# Editing a minibinder against a molybdopterin synthase subunit

The starting design is an 88-residue minibinder modelled against a bacterial molybdopterin synthase sulfur carrier subunit.

Target sequence: MTASRQVPVAAGTSITVRFRFFARYAELLGKNESSVTLKAPATVADAVRALRERVPGAQALPEHPLVALNREHVLYDRPVSDGDELALLPPLAGG

Starting design: GLGLSQPSDEYEIASAIPSKDGKEYLAVARKKDDEAVYAVFLGENGEHRKISREELEEKIKEFEKTLSEDDKEFLEVLKPILLKYVNQ

Modelled complex:
Amino acid sequence: MTASRQVPVAAGTSITVRFRFFARYAELLGKNESSVTLKAPATVADAVRALRERVPGAQALPEHPLVALNREHVLYDRPVSDGDELALLPPLAGG
Amino acid sequence: GLGLSQPSDEYEIASAIPSKDGKEYLAVARKKDDEAVYAVFLGENGEHRKISREELEEKIKEFEKTLSEDDKEFLEVLKPILLKYVNQ
């Protein structure tokens, strides 16, 4: 094992994950941004679940929207850290 | 290498942006809910094909010159994803 391996955030730490919304998703939610606070360790799935549970209107989002973590496409099991940004990309812009 | 004619029943368009005239799209396609992701070009008359990195970069520049500000912001997020998967 190498010393360059990432160290996870300590368990139980409160982390804040930010969301960006575009096009239809922004329209549905009435805003371009939101955030949620989670306890570490947490994944993208946990963050999206929290969004859907806590932000009015977010239940209308798909269960698994395409997600970019800090502008990188990721799967839902990817760990998230404090200050991370998740962009939810709808199937069509402009349409 | 595999030819990339994508039947609609196997993959869905996960995210796409149209050109200003609506005749062309740059898109990310994925197999339902998960992991097989790639960049595709959608053209007139139902054309669907994989796109080379060179052509993708040219198309992105063309789209950037003509898109609205809102669509440009979306493209800025979609662009790294398209470029990541253009050779998949």

The binder's first strand runs alongside the target's Pro90 to Ala93, joined by backbone hydrogen bonds. Its second helix covers the target's Phe22 and Leu89 and extends to Glu72 and His73. All structures and binding effects here are model predictions, not experimental findings. Each trial edits the best design so far and is compared with it.

## Trial 1

Problem: The binder's Gly43, in the third strand, has no steady target contact. What consequence does Gly43 to Ala have for binding?

Solution: Essentially none is predicted, and the edit is dropped. Alanine also makes no lasting contact, so its methyl group probably has little to offer.

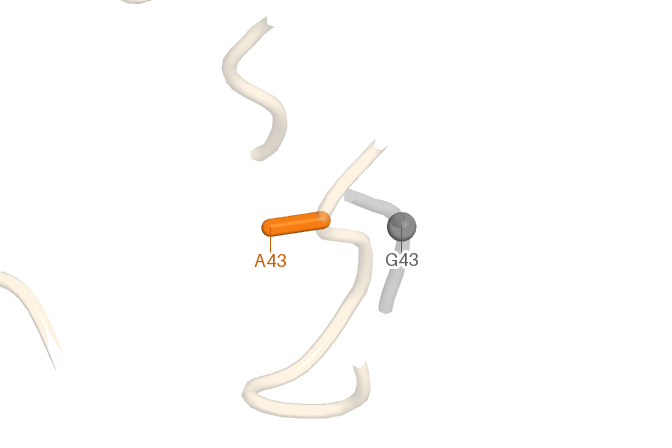
Gly43 to Ala, with the old residue gray and the new orange; target residues, blue in close-ups, are too distant to draw. Each close-up shows one of several predicted models, with close polar atoms joined by dashes; some don't hold up in repeat predictions, and the text doesn't count them.

## Trial 2

Problem: The binder's Ala14, in the first strand, rests against the target's Leu66. How does Ala14 to Lys compare in affinity?

Solution: It is predicted to fall short and is dropped. Lysine keeps the Leu66 contact and hydrogen-bonds to the target's His64 backbone, but the binder's Arg30 loses its bond there. The two positive side chains may compete.

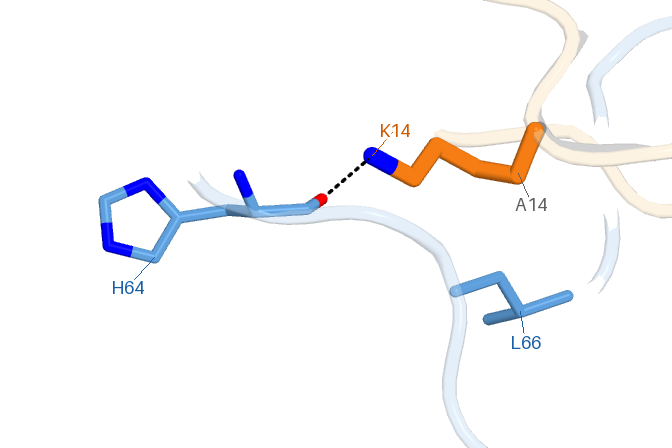
Ala14 to Lys, with the target's His64 and Leu66.

## Trial 3

Problem: On the binder's second helix, Glu73 grazes the target's Phe22, and Lys84 forms a salt bridge with the target's Glu72. What would you expect from Glu73 to Gln together with Lys84 to Tyr?

Solution: Predicted binding weakens greatly, and both edits are dropped. The model finds no reliable placement for the binder. Losing the salt bridge may contribute, but neither edit can be blamed individually.

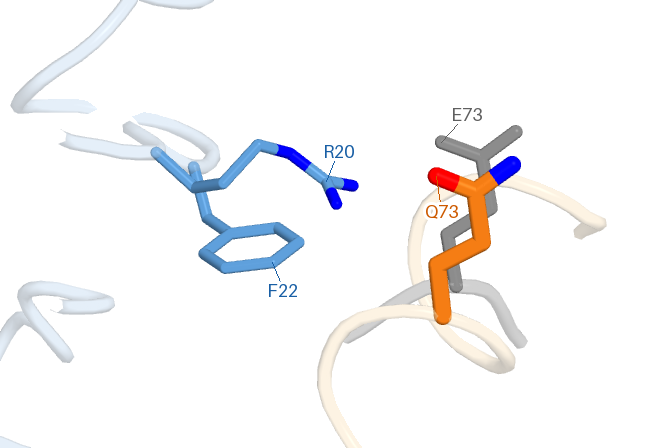
Glu73 to Gln, with the target's Arg20 and Phe22.

## Trial 4

Problem: Leu2 and Gln6, in the binder's opening loop, have no steady target contacts. Is the binder improved by Leu2 to Pro together with Gln6 to Leu?

Solution: It appears so: predicted binding strengthens, and both edits are carried forward. Neither new residue settles against the target, so contacts explain neither the gain nor which edit supplies it.

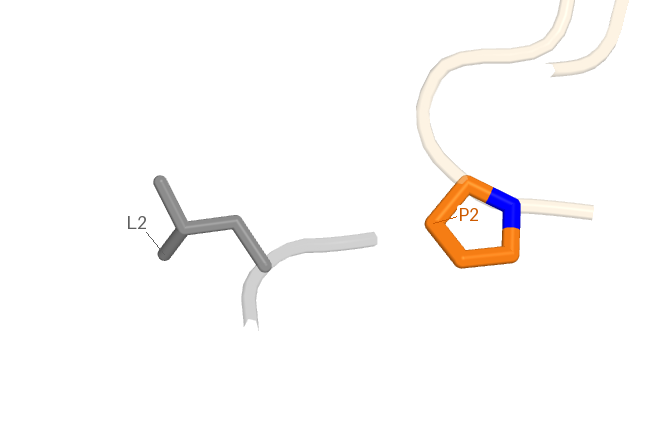
Leu2 to Pro, with the old binder laid onto the new pose and no target residue close enough to draw.

## Trial 5

Problem: The binder's Phe74, on the second helix, nestles among the target's Phe22, Leu89, Pro90 and Ala93. What does Phe74 to Tyr do to binding?

Solution: Binding is predicted to become stronger, and the edit is kept. The ring meets the target's Phe22, Leu89, Pro90 and Leu92, while the hydroxyl hydrogen-bonds to the Pro90 backbone. Tyrosine probably succeeds by adding a polar anchor while preserving aromatic packing.

The binder's first strand also changes partners: Ser15 now bonds to the backbone of the target's Leu89 instead of Pro90, and Ala16 pairs with Leu92 instead of Pro91 and Ala93.

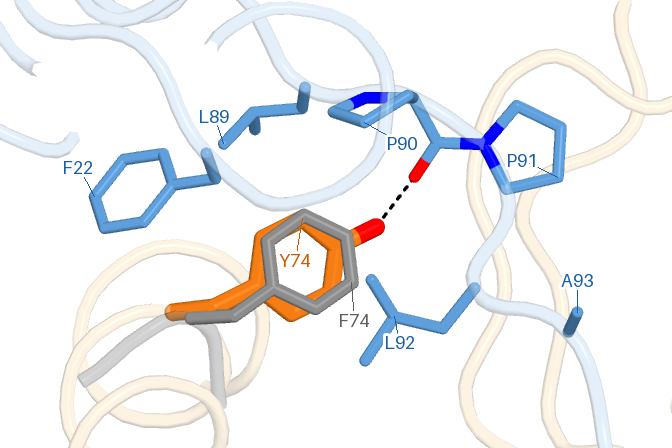
Phe74 to Tyr, with target residues including Phe22, Leu89, Pro90 and Leu92.

## Trial 6

Problem: The binder's Tyr85, late in the second helix, lies against the target's His73 and hydrogen-bonds to it. How does Tyr85 to Gln compare?

Solution: Its predicted affinity falls short, so tyrosine stays. Glutamine holds no steady contact, although the binder's Val37 now reaches His73. A flexible, polar side chain may replace the ring's nonpolar surface poorly.

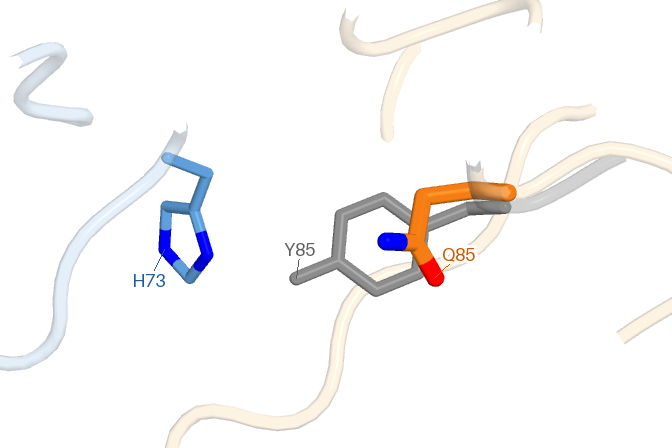
Tyr85 to Gln, with the target's His73.

## Trial 7

Problem: The binder's Ala14 touches the target's Leu66, while its Ser15 contacts the target's Leu89 and bonds to that residue's backbone. What would you expect from Ala14 to Trp together with Ser15 to Asp?

Solution: Predicted binding is far weaker, and both edits are dropped. No dependable pose emerges. Tryptophan may crowd the strand, aspartate may bury a charge, or both.

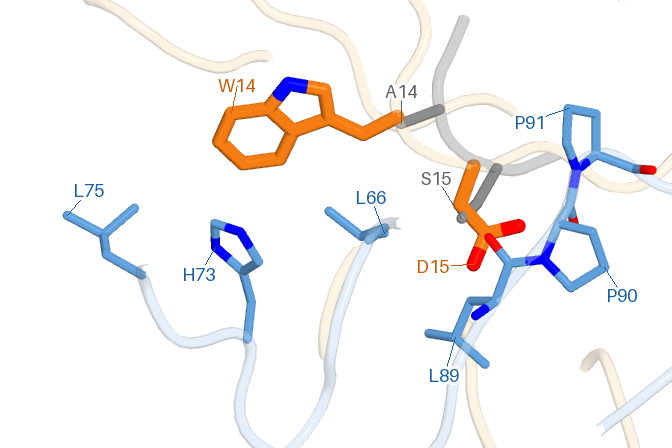
Ala14 to Trp and Ser15 to Asp, laid onto the earlier pose, with target residues including Leu66, Leu89 and Pro90.

## Trial 8

Problem: The binder's Ala14 meets the target's Leu66, and its Tyr74 sits among the target's Phe22, Leu89, Pro90 and Leu92, bonding to Pro90. Do Ala14 to Thr and Tyr74 to Val together improve the binder?

Solution: It appears not; predicted binding worsens sharply, and neither is kept. The binder's placement becomes uncertain. Valine lacks both ring and hydroxyl, a plausible cause, but threonine could also contribute.

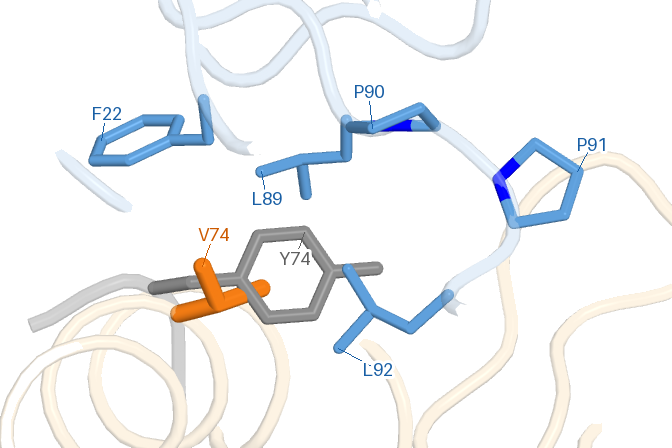
Tyr74 to Val, with target residues including Phe22, Leu89, Pro90 and Leu92.

## Trial 9

Problem: The binder's Pro18, in the first strand, lies against the target's Leu92, Ala93 and Gly94. What consequence does Pro18 to Tyr have?

Solution: Binding is predicted to become much weaker, so proline stays. Tyrosine touches Leu92 and pairs its backbone with Ala93 but loses Gly94, and the binder's Ser15 and Ala16 revert to their starting hydrogen bonds. Proline's compact, rigid ring may hold the strand in a more favorable position.

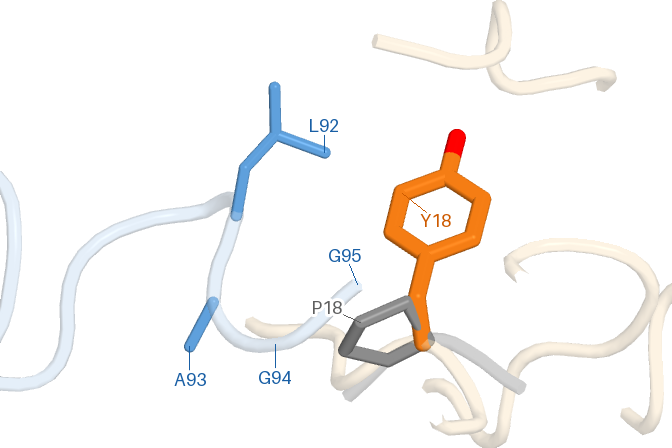
Pro18 to Tyr, with the target's Leu92 to Gly95.

## Trial 10

Problem: The binder's Val77, on the second helix, presses against the target's Leu89. How does Val77 to Lys compare?

Solution: It falls far short in predicted affinity and is dropped. The model cannot place this variant reliably. A long, positive side chain probably fits poorly on a nonpolar patch close to the target's Arg20 and Arg71.

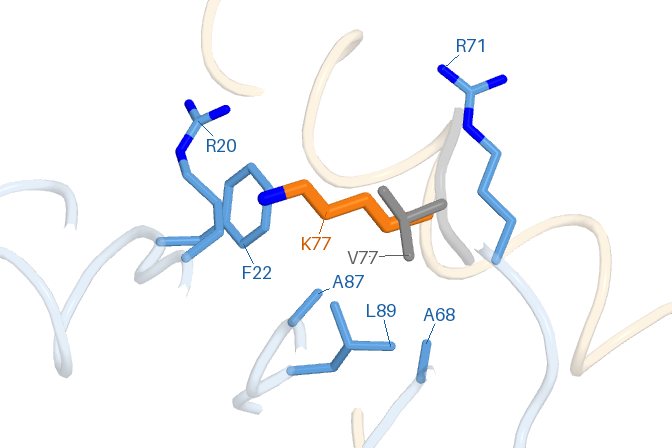
Val77 to Lys, laid onto the earlier pose, with target residues including Arg20, Phe22, Arg71 and Leu89.

## Trial 11

Problem: The binder's Tyr85 still contacts and hydrogen-bonds to the target's His73. What would you expect from Tyr85 to Leu?

Solution: Probably nothing: predicted binding is about the same, and tyrosine stays. Leucine has no steady target contact, while the binder's Val37 reaches His73 and its Ile81 reaches the target's Glu72. The hydrogen bond therefore seems dispensable. Since glutamine also loses the His73 contacts yet fares worse, nonpolar character may matter more here.

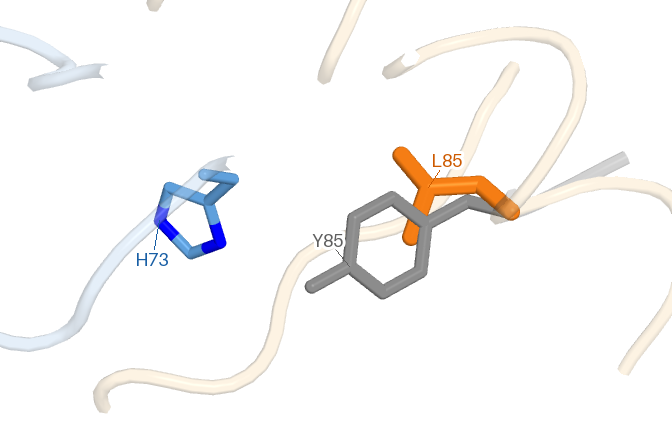
Tyr85 to Leu, with the target's His73.

## Trial 12

Problem: The binder's Ser15 touches the target's Leu89 and hydrogen-bonds to its backbone. Is the binder improved by Ser15 to Arg?

Solution: It appears not; predicted binding worsens greatly, and the edit is dropped. No trustworthy pose is found. Arginine is probably too large and too charged for this spot beside the target's leucines and prolines.

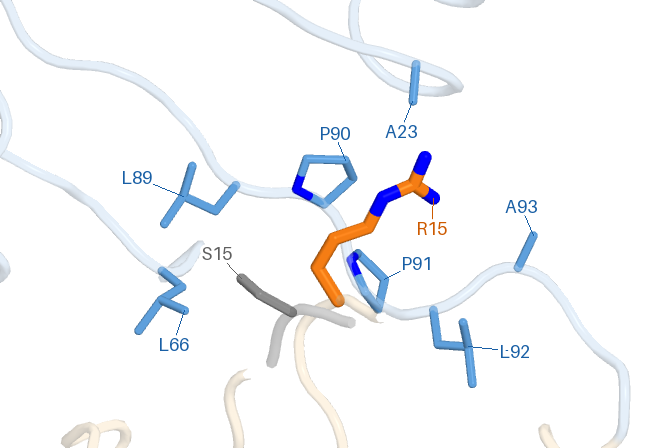
Ser15 to Arg, with target residues including Leu66, Leu89, Pro90 and Pro91.

## Trial 13

Problem: The binder's Ser15 retains its contact and hydrogen bond with the target's Leu89. What consequence does Ser15 to Ala have?

Solution: Binding is predicted to become stronger, and the edit is carried forward. Alanine only brushes the target's Leu66, Leu89, Pro90 and Pro91. The binder's Leu78 gains contact with Leu89, while its Asp71 leaves the target's Leu92. In these nonpolar surroundings, serine's hydrogen bond may not repay the cost of taking its hydroxyl out of water.

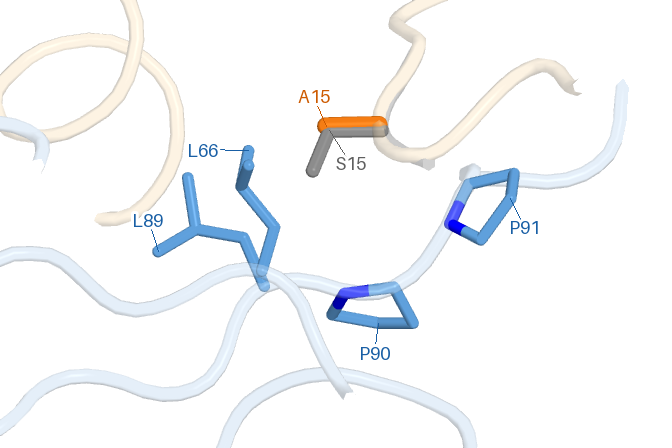
Ser15 to Ala, with the target's Leu66, Leu89, Pro90 and Pro91.

## Trial 14

Problem: The binder's Tyr25, in the second strand, now hydrogen-bonds to the backbone of the target's Gly94. How does Tyr25 to Ala compare?

Solution: It closely matches the best design so far in predicted affinity and is not adopted. Alanine makes no lasting target contact, while the binder's Ala15 settles against the target's Leu89. A bond to the target's probably flexible tail may be worth little.

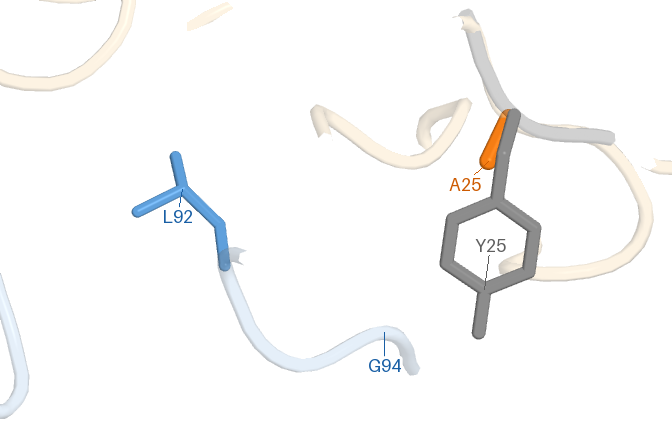
Tyr25 to Ala, with the target's Leu92 and Gly94.

## Trial 15

Problem: The binder's Ala16 touches the target's Pro91 and pairs its backbone with Leu92. What would you expect from Ala16 to Glu?

Solution: Predicted binding weakens, so alanine stays. Glutamate contacts Pro91 and Leu92 and bonds to the Leu92 backbone, but the backbone pairing moves to the target's Pro90. Despite new contacts elsewhere, the binder's Ile17 and Tyr74 lose Leu92, and its Leu78 loses Leu89. Accommodating glutamate seems to disturb the surrounding packing.

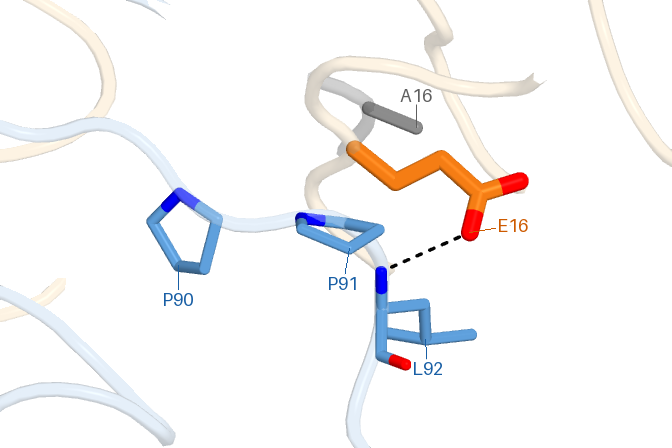
Ala16 to Glu, with the target's Pro90, Pro91 and Leu92.

## Trial 16

Problem: The binder's Leu78, on the second helix, rests on the target's Leu89. Is the binder improved by Leu78 to Met?

Solution: It appears not; predicted binding worsens sharply, and leucine stays. Methionine still reaches Leu89, but the binder's Ala16 switches its pairing from the target's Leu92 to Pro90, and its Ile17 and Pro18 lose Leu92. Leucine's branched shape may support the neighboring strand better than methionine's flexible chain.

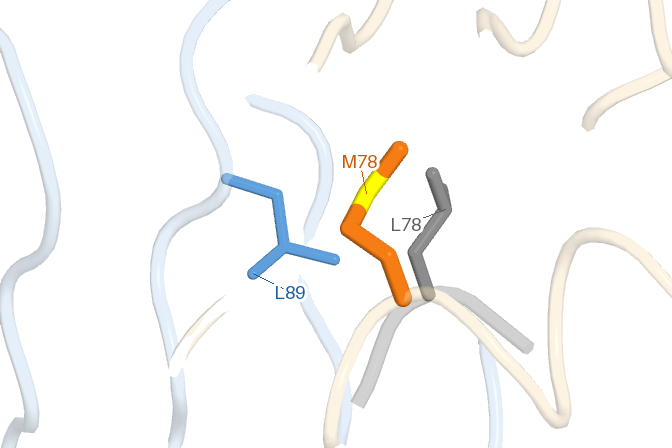
Leu78 to Met, with the target's Leu89.

## What the target wants

The best design overall comes from trial 13 and carries Leu2 to Pro, Gln6 to Leu, Ser15 to Ala and Phe74 to Tyr. It is predicted to bind far better than the start, with a confidently modelled interface.

Final design: GPGLSLPSDEYEIAAAIPSKDGKEYLAVARKKDDEAVYAVFLGENGEHRKISREELEEKIKEFEKTLSEDDKEYLEVLKPILLKYVNQ

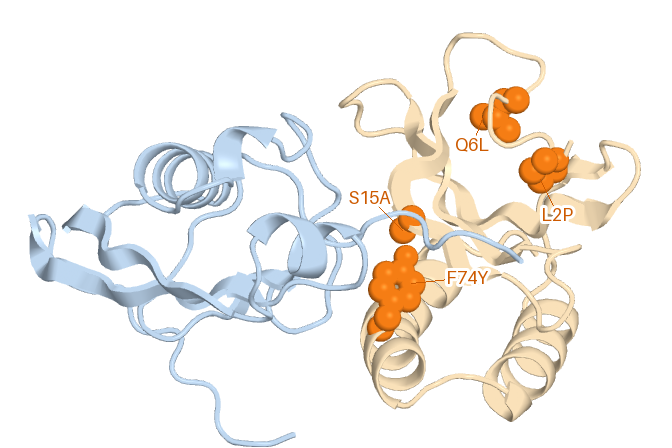
The final complex, with the target pale blue, the binder pale orange and side chains that differ from the start as orange spheres.

The predictions favor a binder strand fitted closely along the target's Leu66 and Pro90 to Gly94, with backbone pairing to Leu92. Small alanines suit binder positions 14, 15 and 16, and proline suits 18. Every variant with a charged or bulky replacement at these positions fares worse.

On the binder's helix, they favor Tyr74 for packing and a bond to the target's Pro90 backbone, with branched, nonpolar Val77 and Leu78 covering the target's Phe22 and Leu89 patch. The binder's Glu73, which finally forms a salt bridge with the target's Arg20, and Lys84, which bonds to the target's His73 backbone, are worth retaining, though they are only tested together.

The edges are more forgiving: binder position 25 accepts alanine, and 85 accepts leucine, though not glutamine. Above all, the predictions argue against charge in the nonpolar center and against replacements, even mild ones, that pull the strand away from the target's Leu92.